# Reshaping a nanobody against a Rhodobacterales arginine transporter

The starting design is a nanobody that lays its CDR3 loop across the helices of an arginine transporter from Rhodobacterales, with CDR2 alongside. All structures and outcomes here come from computed predictions of the interface, and no affinity has been measured.

Target sequence: MRFPLIAATAALILTTAVAAEAGPVSRACLASDSKARSYALCRCLQQVANQTLDRSDQRLAAKIFRKPQMAQDIKMSDSRSHEVFWTKYKSFGATASRSCS

Starting nanobody: EVQLVESGGGVVQPGRSLRLSCAASGFTISVYNMHWVRQAPGKGLEWIGNIYYNGNANYNPSLKSLVTISRDDSTNTLYLQMNSLRAEDTAIYYCARIRTLAIFGIADLDDIDSWGKGTLVTVSS

Computed backbone of the complex, before any changes:
């Protein structure tokens, strides 16, 4: 009698594919209490973040996802680094809202 | 279709309070960052504040002590409570929805994609 060896190999591949999509933006999105939250949305946000933000900007965006009024604090900041971030963050928001919604 | 209908405006005496309503249809109000803005006669738009998807509000610092924004998700309605009204509060008051997903916390007036016809508040003795 032949044993189905194919099933064991397929299960192992599927488990590693899920872990490859984790990132700070997707984790913060999944941890949010946003009523628009879903695995599909949060994955899409991370993909757009990878195209539009560097690692430190992604960590800052993740903080905003956890506490959204922080976005206004950053917008109103006189800090040059916050001014540079805000430009990129607005572009990230516009792209994601078009692509992920 | 997305609709926003403001109500509750009228003529009020200085020092009084007023509660404005914004009935939303065609979308779920708690999915978006919702805003109140106003336009005094001959002036540009002035941002009053917003309410984030999680229910926390952010206000124009010059108005913070005078206004409270709240939301009733069961009636899909946004509210603006205004206290100690002054003549300079005379304006058309608008509620507004921004196109950017609420999780971003963006509150920029440039991102408004829907607003109503407004409700007039006249503060006059």
């Amino acid at each position: 009698m032949r044993f189905p060896l194919i099933a064991a190999t397929a299960a192992l591949i599927l488990t590693t594919a899920v872990a490859a999509e984790a990132g700070p933006v997707s984790r913060a999105c999944l941890a949010s209490d946003s009523k628009a939250r879903s695995y599909a949305l949060c994955r899409c946000l991370q993909q757009v973040a990878n195209q539009t933000l560097d690692r430190s900007d992604q960590r800052l965006a993740a903080k905003i996802f956890r506490k959204p009024q922080m976005a206004q604090d950053i917008k109103m900041s006189d800090s040059r680094s916050h001014e540079v971030f805000w430009t990129k963050y607005k572009s990230f928001g516009a792209t994601a809202s078009r692509s992920c919604s | 279709e997305v609709q926003l209908v403001e109500s509750g405006g009228g003529v009020v005496q200085p020092g009084r309070s007023l509660r404005l309503s914004c009935a939303a249809s065609g979308f779920t109000i708690s999915v978006y960052n919702m805003h109140w803005v106003r336009q005094a006669p001959g002036k540009g738009l002035e941002w009053i504040g917003n309410i984030y998807y999680n229910g926390n509000a952010n206000y124009n610092p010059s108005l913070k002590s005078l206004v409270t924004i709240s939301r009733d998700d069961s009636t899909n309605t946004l509210y603006l409570q205004m206290n100690s009204l002054r003549a300079e509060d005379t304006a058309i008051y608008y509620c507004a929805r921004i196109r950017t997903l609420a999780i971003f916390g963006i509150a920029d007036l440039d991102d408004i994609d829907s607003w109503g016809k407004g409700t007039l508040v006249t503060v006059s003795s």

Residues are numbered sequentially along each chain, not by an antibody scheme. In CDR3, F104 sits among the target's L45, F65, Y89, F92, G93 and A96, while D108 and D111 pair with target lysines. In CDR2, Y52 and Y53 rest on the target's P68. Each variant is compared with the baseline, the best design up to that point.

## 1. F104→L + A107→S

In CDR3, F104 occupies a largely hydrophobic patch and A107 leans on the target's Q72. What happens if the first shrinks to leucine and the second gains a hydroxyl?

The variant ranks about the same, so the baseline stays. S107 hydrogen-bonds to Q72, and L104 covers less of the patch. Both replacements could be neutral, or their effects could cancel.

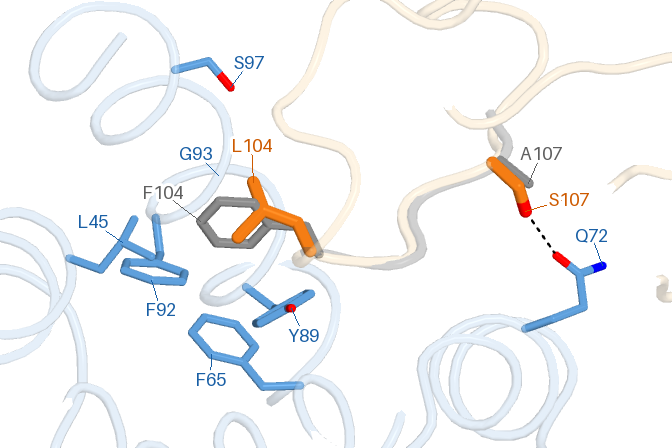
F104→L + A107→S near the target's F65, Q72 and F92, with old side chains gray, new ones orange and target residues blue. Each close-up shows one of several predicted models, with close polar atoms joined by dashes; the text counts only contacts that most of the models share.

## 2. F104→L

What does leucine do alone, in place of the ring that reaches from the target's L45 to Y89?

It ranks better, and F104→L is carried forward. L104 keeps the target's F65, F92 and G93 and the backbone hydrogen bond to Y89, but gives up L45 and A96. Perhaps the smaller side chain fits more easily. By comparison, A107→S appears to have offset this gain, despite its hydrogen bond.

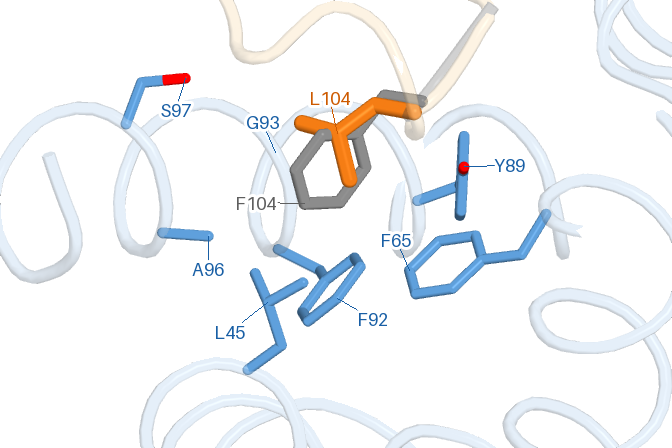
F104→L among the target's L45, F65, Y89 and F92.

## 3. R99→F + I103→F

In CDR3, R99 grazes the target's S97, and I103 rests on its C29 and F65. How do aromatic rings fare here?

The pair ranks worse and is dropped. F99 meets the target's A94 and S97, and F103 adds S34, L41 and L45. However, the binder's Y53 trades its hydrogen bond to the F65 backbone for one to D33, and L104 leaves F92. The added bulk may disturb its neighbours, though neither replacement can be blamed alone.

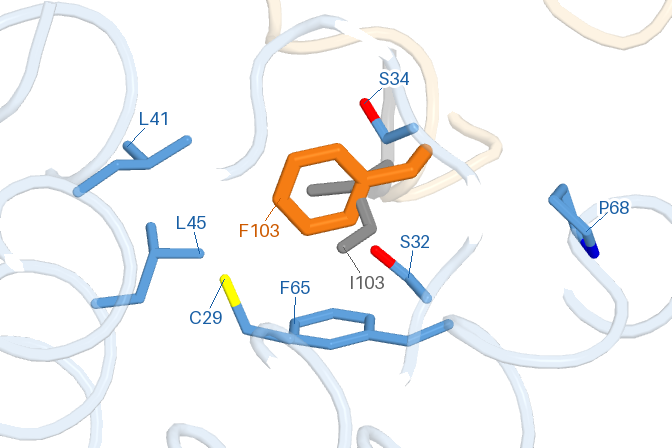
I103→F beside the target's C29, S34, L41, L45 and F65.

## 4. D111→Y

D111 in CDR3 forms a salt bridge with the target's K90. What if tyrosine takes its place?

This variant ranks far worse, and D111 stays. The prediction cannot place the nanobody reliably, so there are no new contacts to read. Losing the charge pair is a likely cause, although the ring's size may also matter.

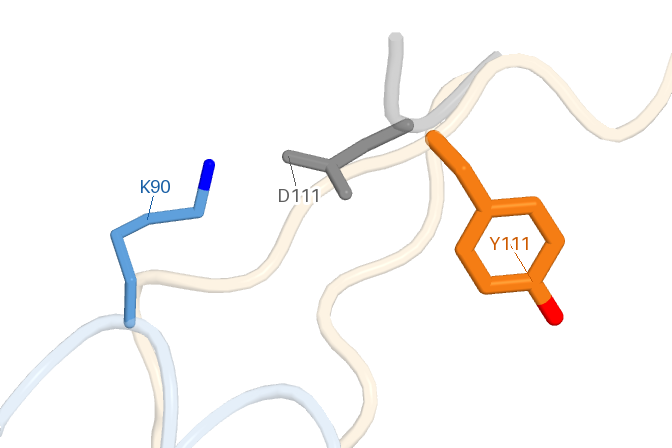
D111→Y laid onto the baseline's pose, beside the target's K90.

## 5. V31→S

V31 in CDR1 only brushes the target's K35 and A36. Does a small polar side chain change anything?

The ranking is essentially unchanged, and valine remains. S31 makes the same light contact, suggesting that this edge of the interface accepts either small residue.

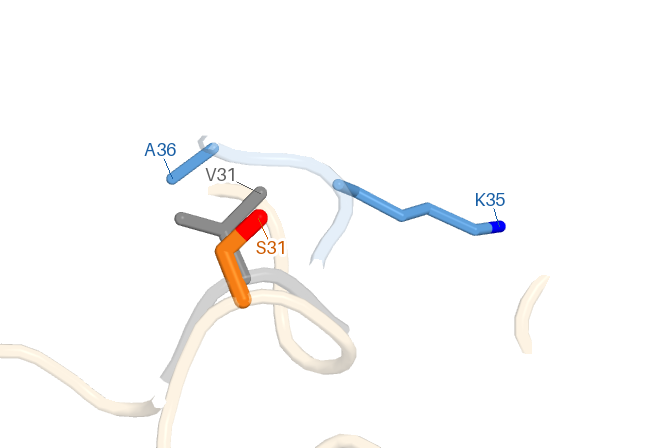
V31→S next to the target's K35 and A36.

## 6. L101→D

L101 in CDR3 lies against the target's A96 and S97, and its backbone hydrogen-bonds to S97. How does aspartate, similar in shape but charged, compare?

It ranks far worse and is discarded. No dependable pose emerges. A carboxylate is costly to strip of water, and this largely nonpolar surface probably offers little in return.

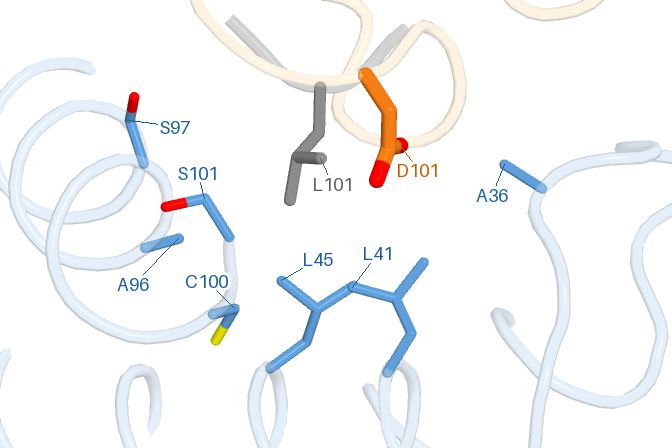
L101→D with the target's A36, L41, L45, A96 and S97.

## 7. A102→S

A102 in CDR3 has no lasting contact with the target. What comes of adding a hydroxyl?

The design ranks better, and S102 joins the baseline. The serine only skims the target's P68. Elsewhere, the binder's V31 settles onto K35, while L101 loses its backbone hydrogen bond to S97. These contacts do not clearly explain the gain; an effect on loop shape is possible.

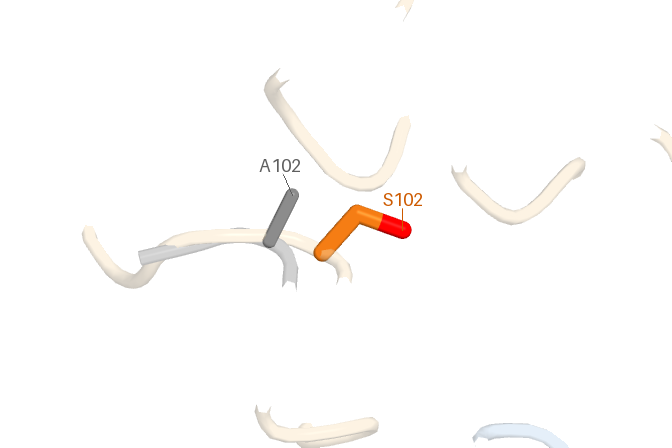
A102→S, with no target residue near enough to be drawn.

## 8. L104→F + G105→N

L104 touches the target's F65, F92 and G93, while its CDR3 neighbour G105 just reaches I64, P68 and A71. What follows from restoring phenylalanine and giving position 105 a side chain?

The result ranks far worse, and neither replacement is kept. F104 recovers its original contacts and N105 hydrogen-bonds to the target's P68 backbone, but the nanobody shifts, loosening CDR1 and CDR2 contacts. Since the starting pose accommodates F104, asparagine is the likelier cause of the shift, though it is not tested alone.

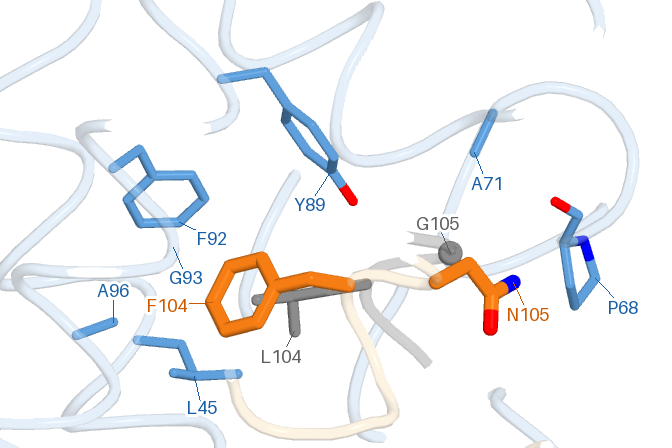
L104→F + G105→N amid the target's L45, P68, A71, Y89 and F92.

## 9. Y52→W

Y52 in CDR2 rests on the target's P68 and Q69. What does a larger ring do there?

The variant ranks level with the baseline, which keeps tyrosine. W52 retains those contacts, reaches the target's Q72 and hydrogen-bonds to Q69. Other hydrogen bonds appear, but the binder's N54, N56 and I106 lose packing, so gains and losses may balance.

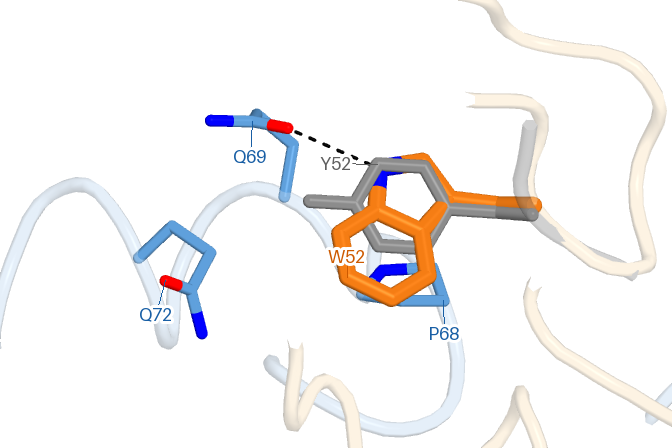
Y52→W against the target's P68, Q69 and Q72.

## 10. I103→Q + A107→S

In CDR3, I103 now leans on the target's F65, and A107 lightly meets Q72. Suppose both become polar: how does the design respond?

It ranks worse, leaving the baseline intact. Q103 and S107 touch the same partners, so the contacts offer no explanation. An amide may suit the F65 ring less well than isoleucine does, but A107→S, which seemed unhelpful earlier, could also be responsible.

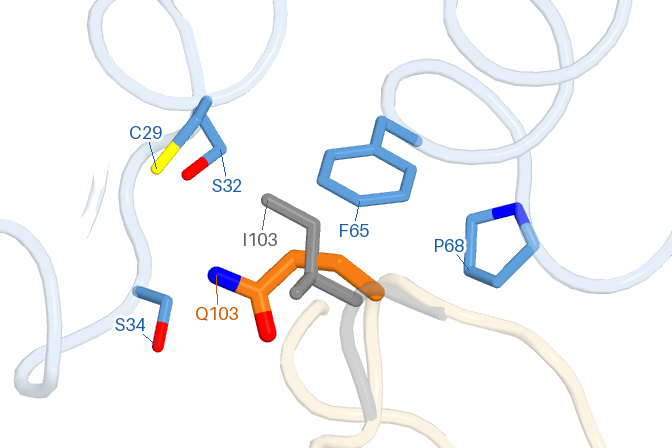
I103→Q near the target's C29, F65 and P68.

## 11. G105→Y

G105 sits at the fringe of the target's I64, P68 and A71. What happens with tyrosine at this point in CDR3?

The design ranks far worse, and glycine is retained. Y105 lies on P68, but the pose moves: the binder's Y52 comes off P68, and V31 off K35 and A36. Both variants that replace G105 shift the nanobody, suggesting that the loop needs glycine's small size or backbone freedom.

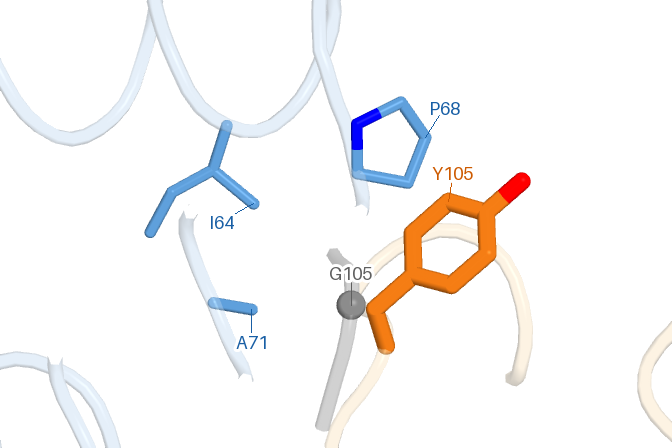
G105→Y beside the target's I64, P68 and A71.

## 12. T28→H

T28 in CDR1 makes glancing contact with the target's K35. How does histidine fare?

The ranking hardly moves, and the replacement is not adopted. H28 finds no stable partner, and the faint contact it gives up probably contributes little.

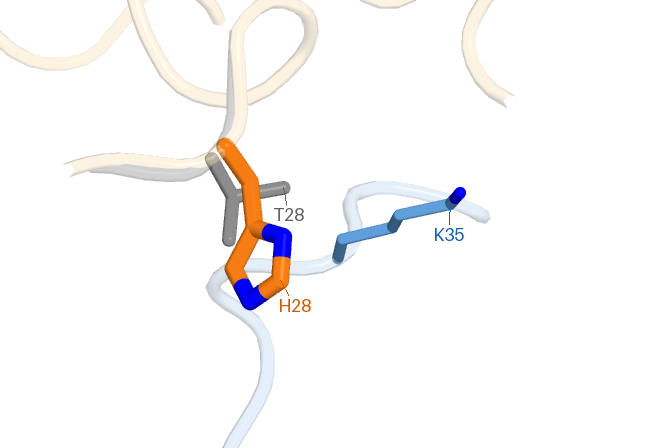
T28→H near the target's K35.

## 13. T28→E + T100→Q

T28 grazes the target's K35, and T100 in CDR3 grazes G93 and S97. What do longer side chains, one acidic and one neutral, make of these positions?

Together they rank better and enter the baseline. E28 forms a salt bridge with K35, and Q100 lies against G93. The charge pair is a plausible reason, consistent with histidine making no difference, but neither replacement is isolated.

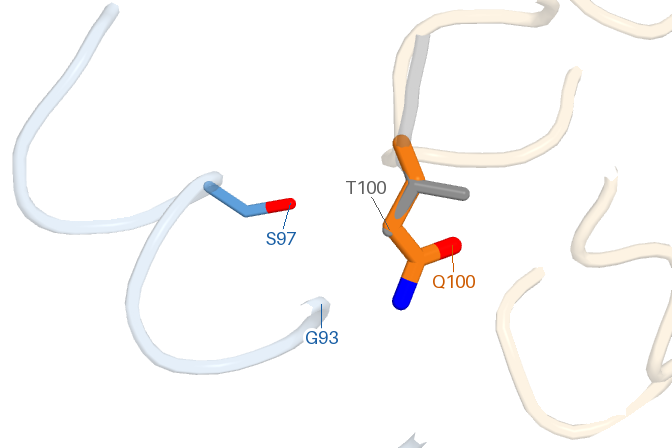
T100→Q beside the target's G93 and S97.

## 14. D111→Y

In the updated baseline, D111 still pairs with the target's K90. How does tyrosine do in this setting?

Once more it ranks far worse, with no trustworthy pose, and is rejected. The same result in different backgrounds strengthens the inference that this salt bridge anchors the interface.

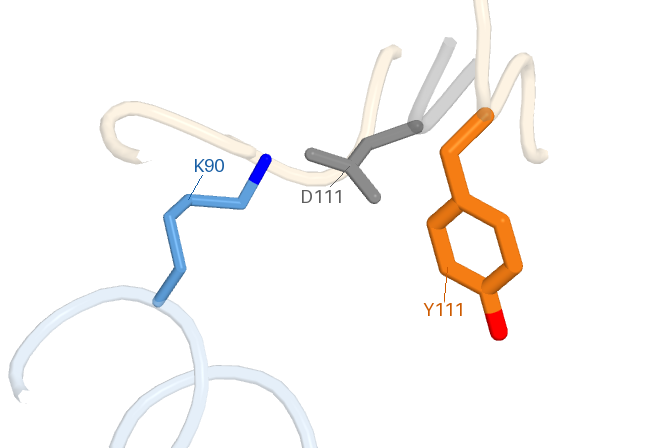
D111→Y superimposed on the baseline's pose, with the target's K90.

## 15. N58→E

N58 in CDR2 is just within reach of the target's Q72. What does a negative charge bring here?

There is no clear change in rank, so asparagine stays. E58 lies against the target's Q69 and Q72 but also approaches the target's D73. Repulsion between the acids may cancel the extra packing.

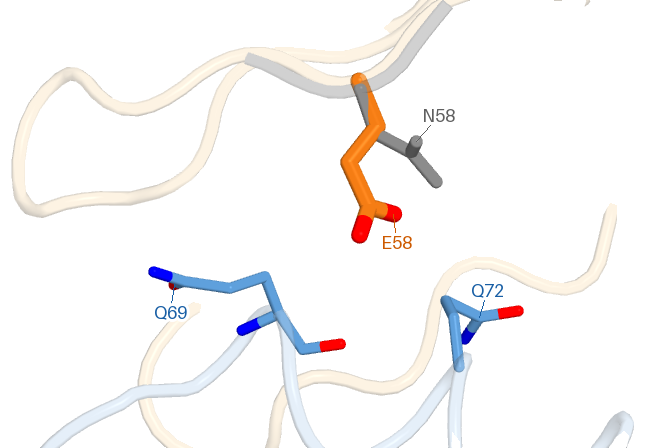
N58→E alongside the target's Q69 and Q72.

## 16. S102→E

S102 in CDR3 only skims the target's P68. What if it becomes glutamate?

The variant ranks far worse, and serine is kept. E102 has no persistent target contact. The binder's L101 regains its backbone hydrogen bond to S97 but leaves A36, E28 loses its salt bridge to K35, and N56 leaves Q69. A long, charged side chain may unsettle the loop and, through it, other parts of the interface.

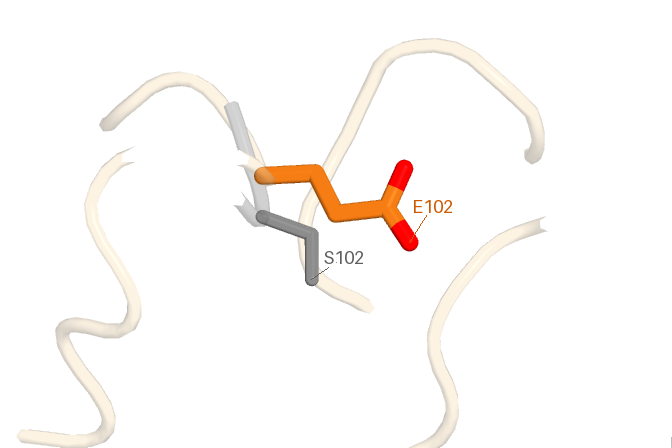
S102→E, with no target residue close enough to show.

## The resulting design

The best design is variant 13, carrying T28→E + T100→Q + A102→S + F104→L. It ranks far better than the start, and its interface is predicted with confidence.

Final sequence: EVQLVESGGGVVQPGRSLRLSCAASGFEISVYNMHWVRQAPGKGLEWIGNIYYNGNANYNPSLKSLVTISRDDSTNTLYLQMNSLRAEDTAIYYCARIRQLSILGIADLDDIDSWGKGTLVTVSS

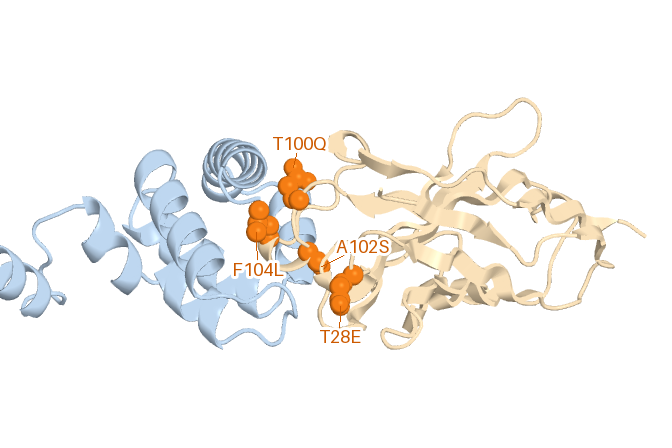
The whole final complex, with the target pale blue, the binder pale orange and side chains that differ from the start as orange spheres.

## What this target wants from a binder

The predictions favor a hydrophobic centre in CDR3: L101 against the target's A36 and L41, I103 on F65, and L104 on F65 and F92 with its backbone bonded to Y89. Leucine is preferred to phenylalanine at 104. Between these residues, the loop does best with small ones, serine at 102 and glycine at 105.

Around that centre, they favor acids facing the target's lysines. D111 with K90 has the strongest support, while D108 pairs with K75 and K90, and E28, introduced together with Q100, pairs with K35. Aromatic residues in CDR2 cover the target's P68, with tyrosine or tryptophan acceptable at 52.

They disfavor acids at binder positions 101 and 102, bulk at 105, and trading the charge of D111 for a ring. Extra contacts alone are a poor guide, since several variants gain them while losing existing ones and rank no better.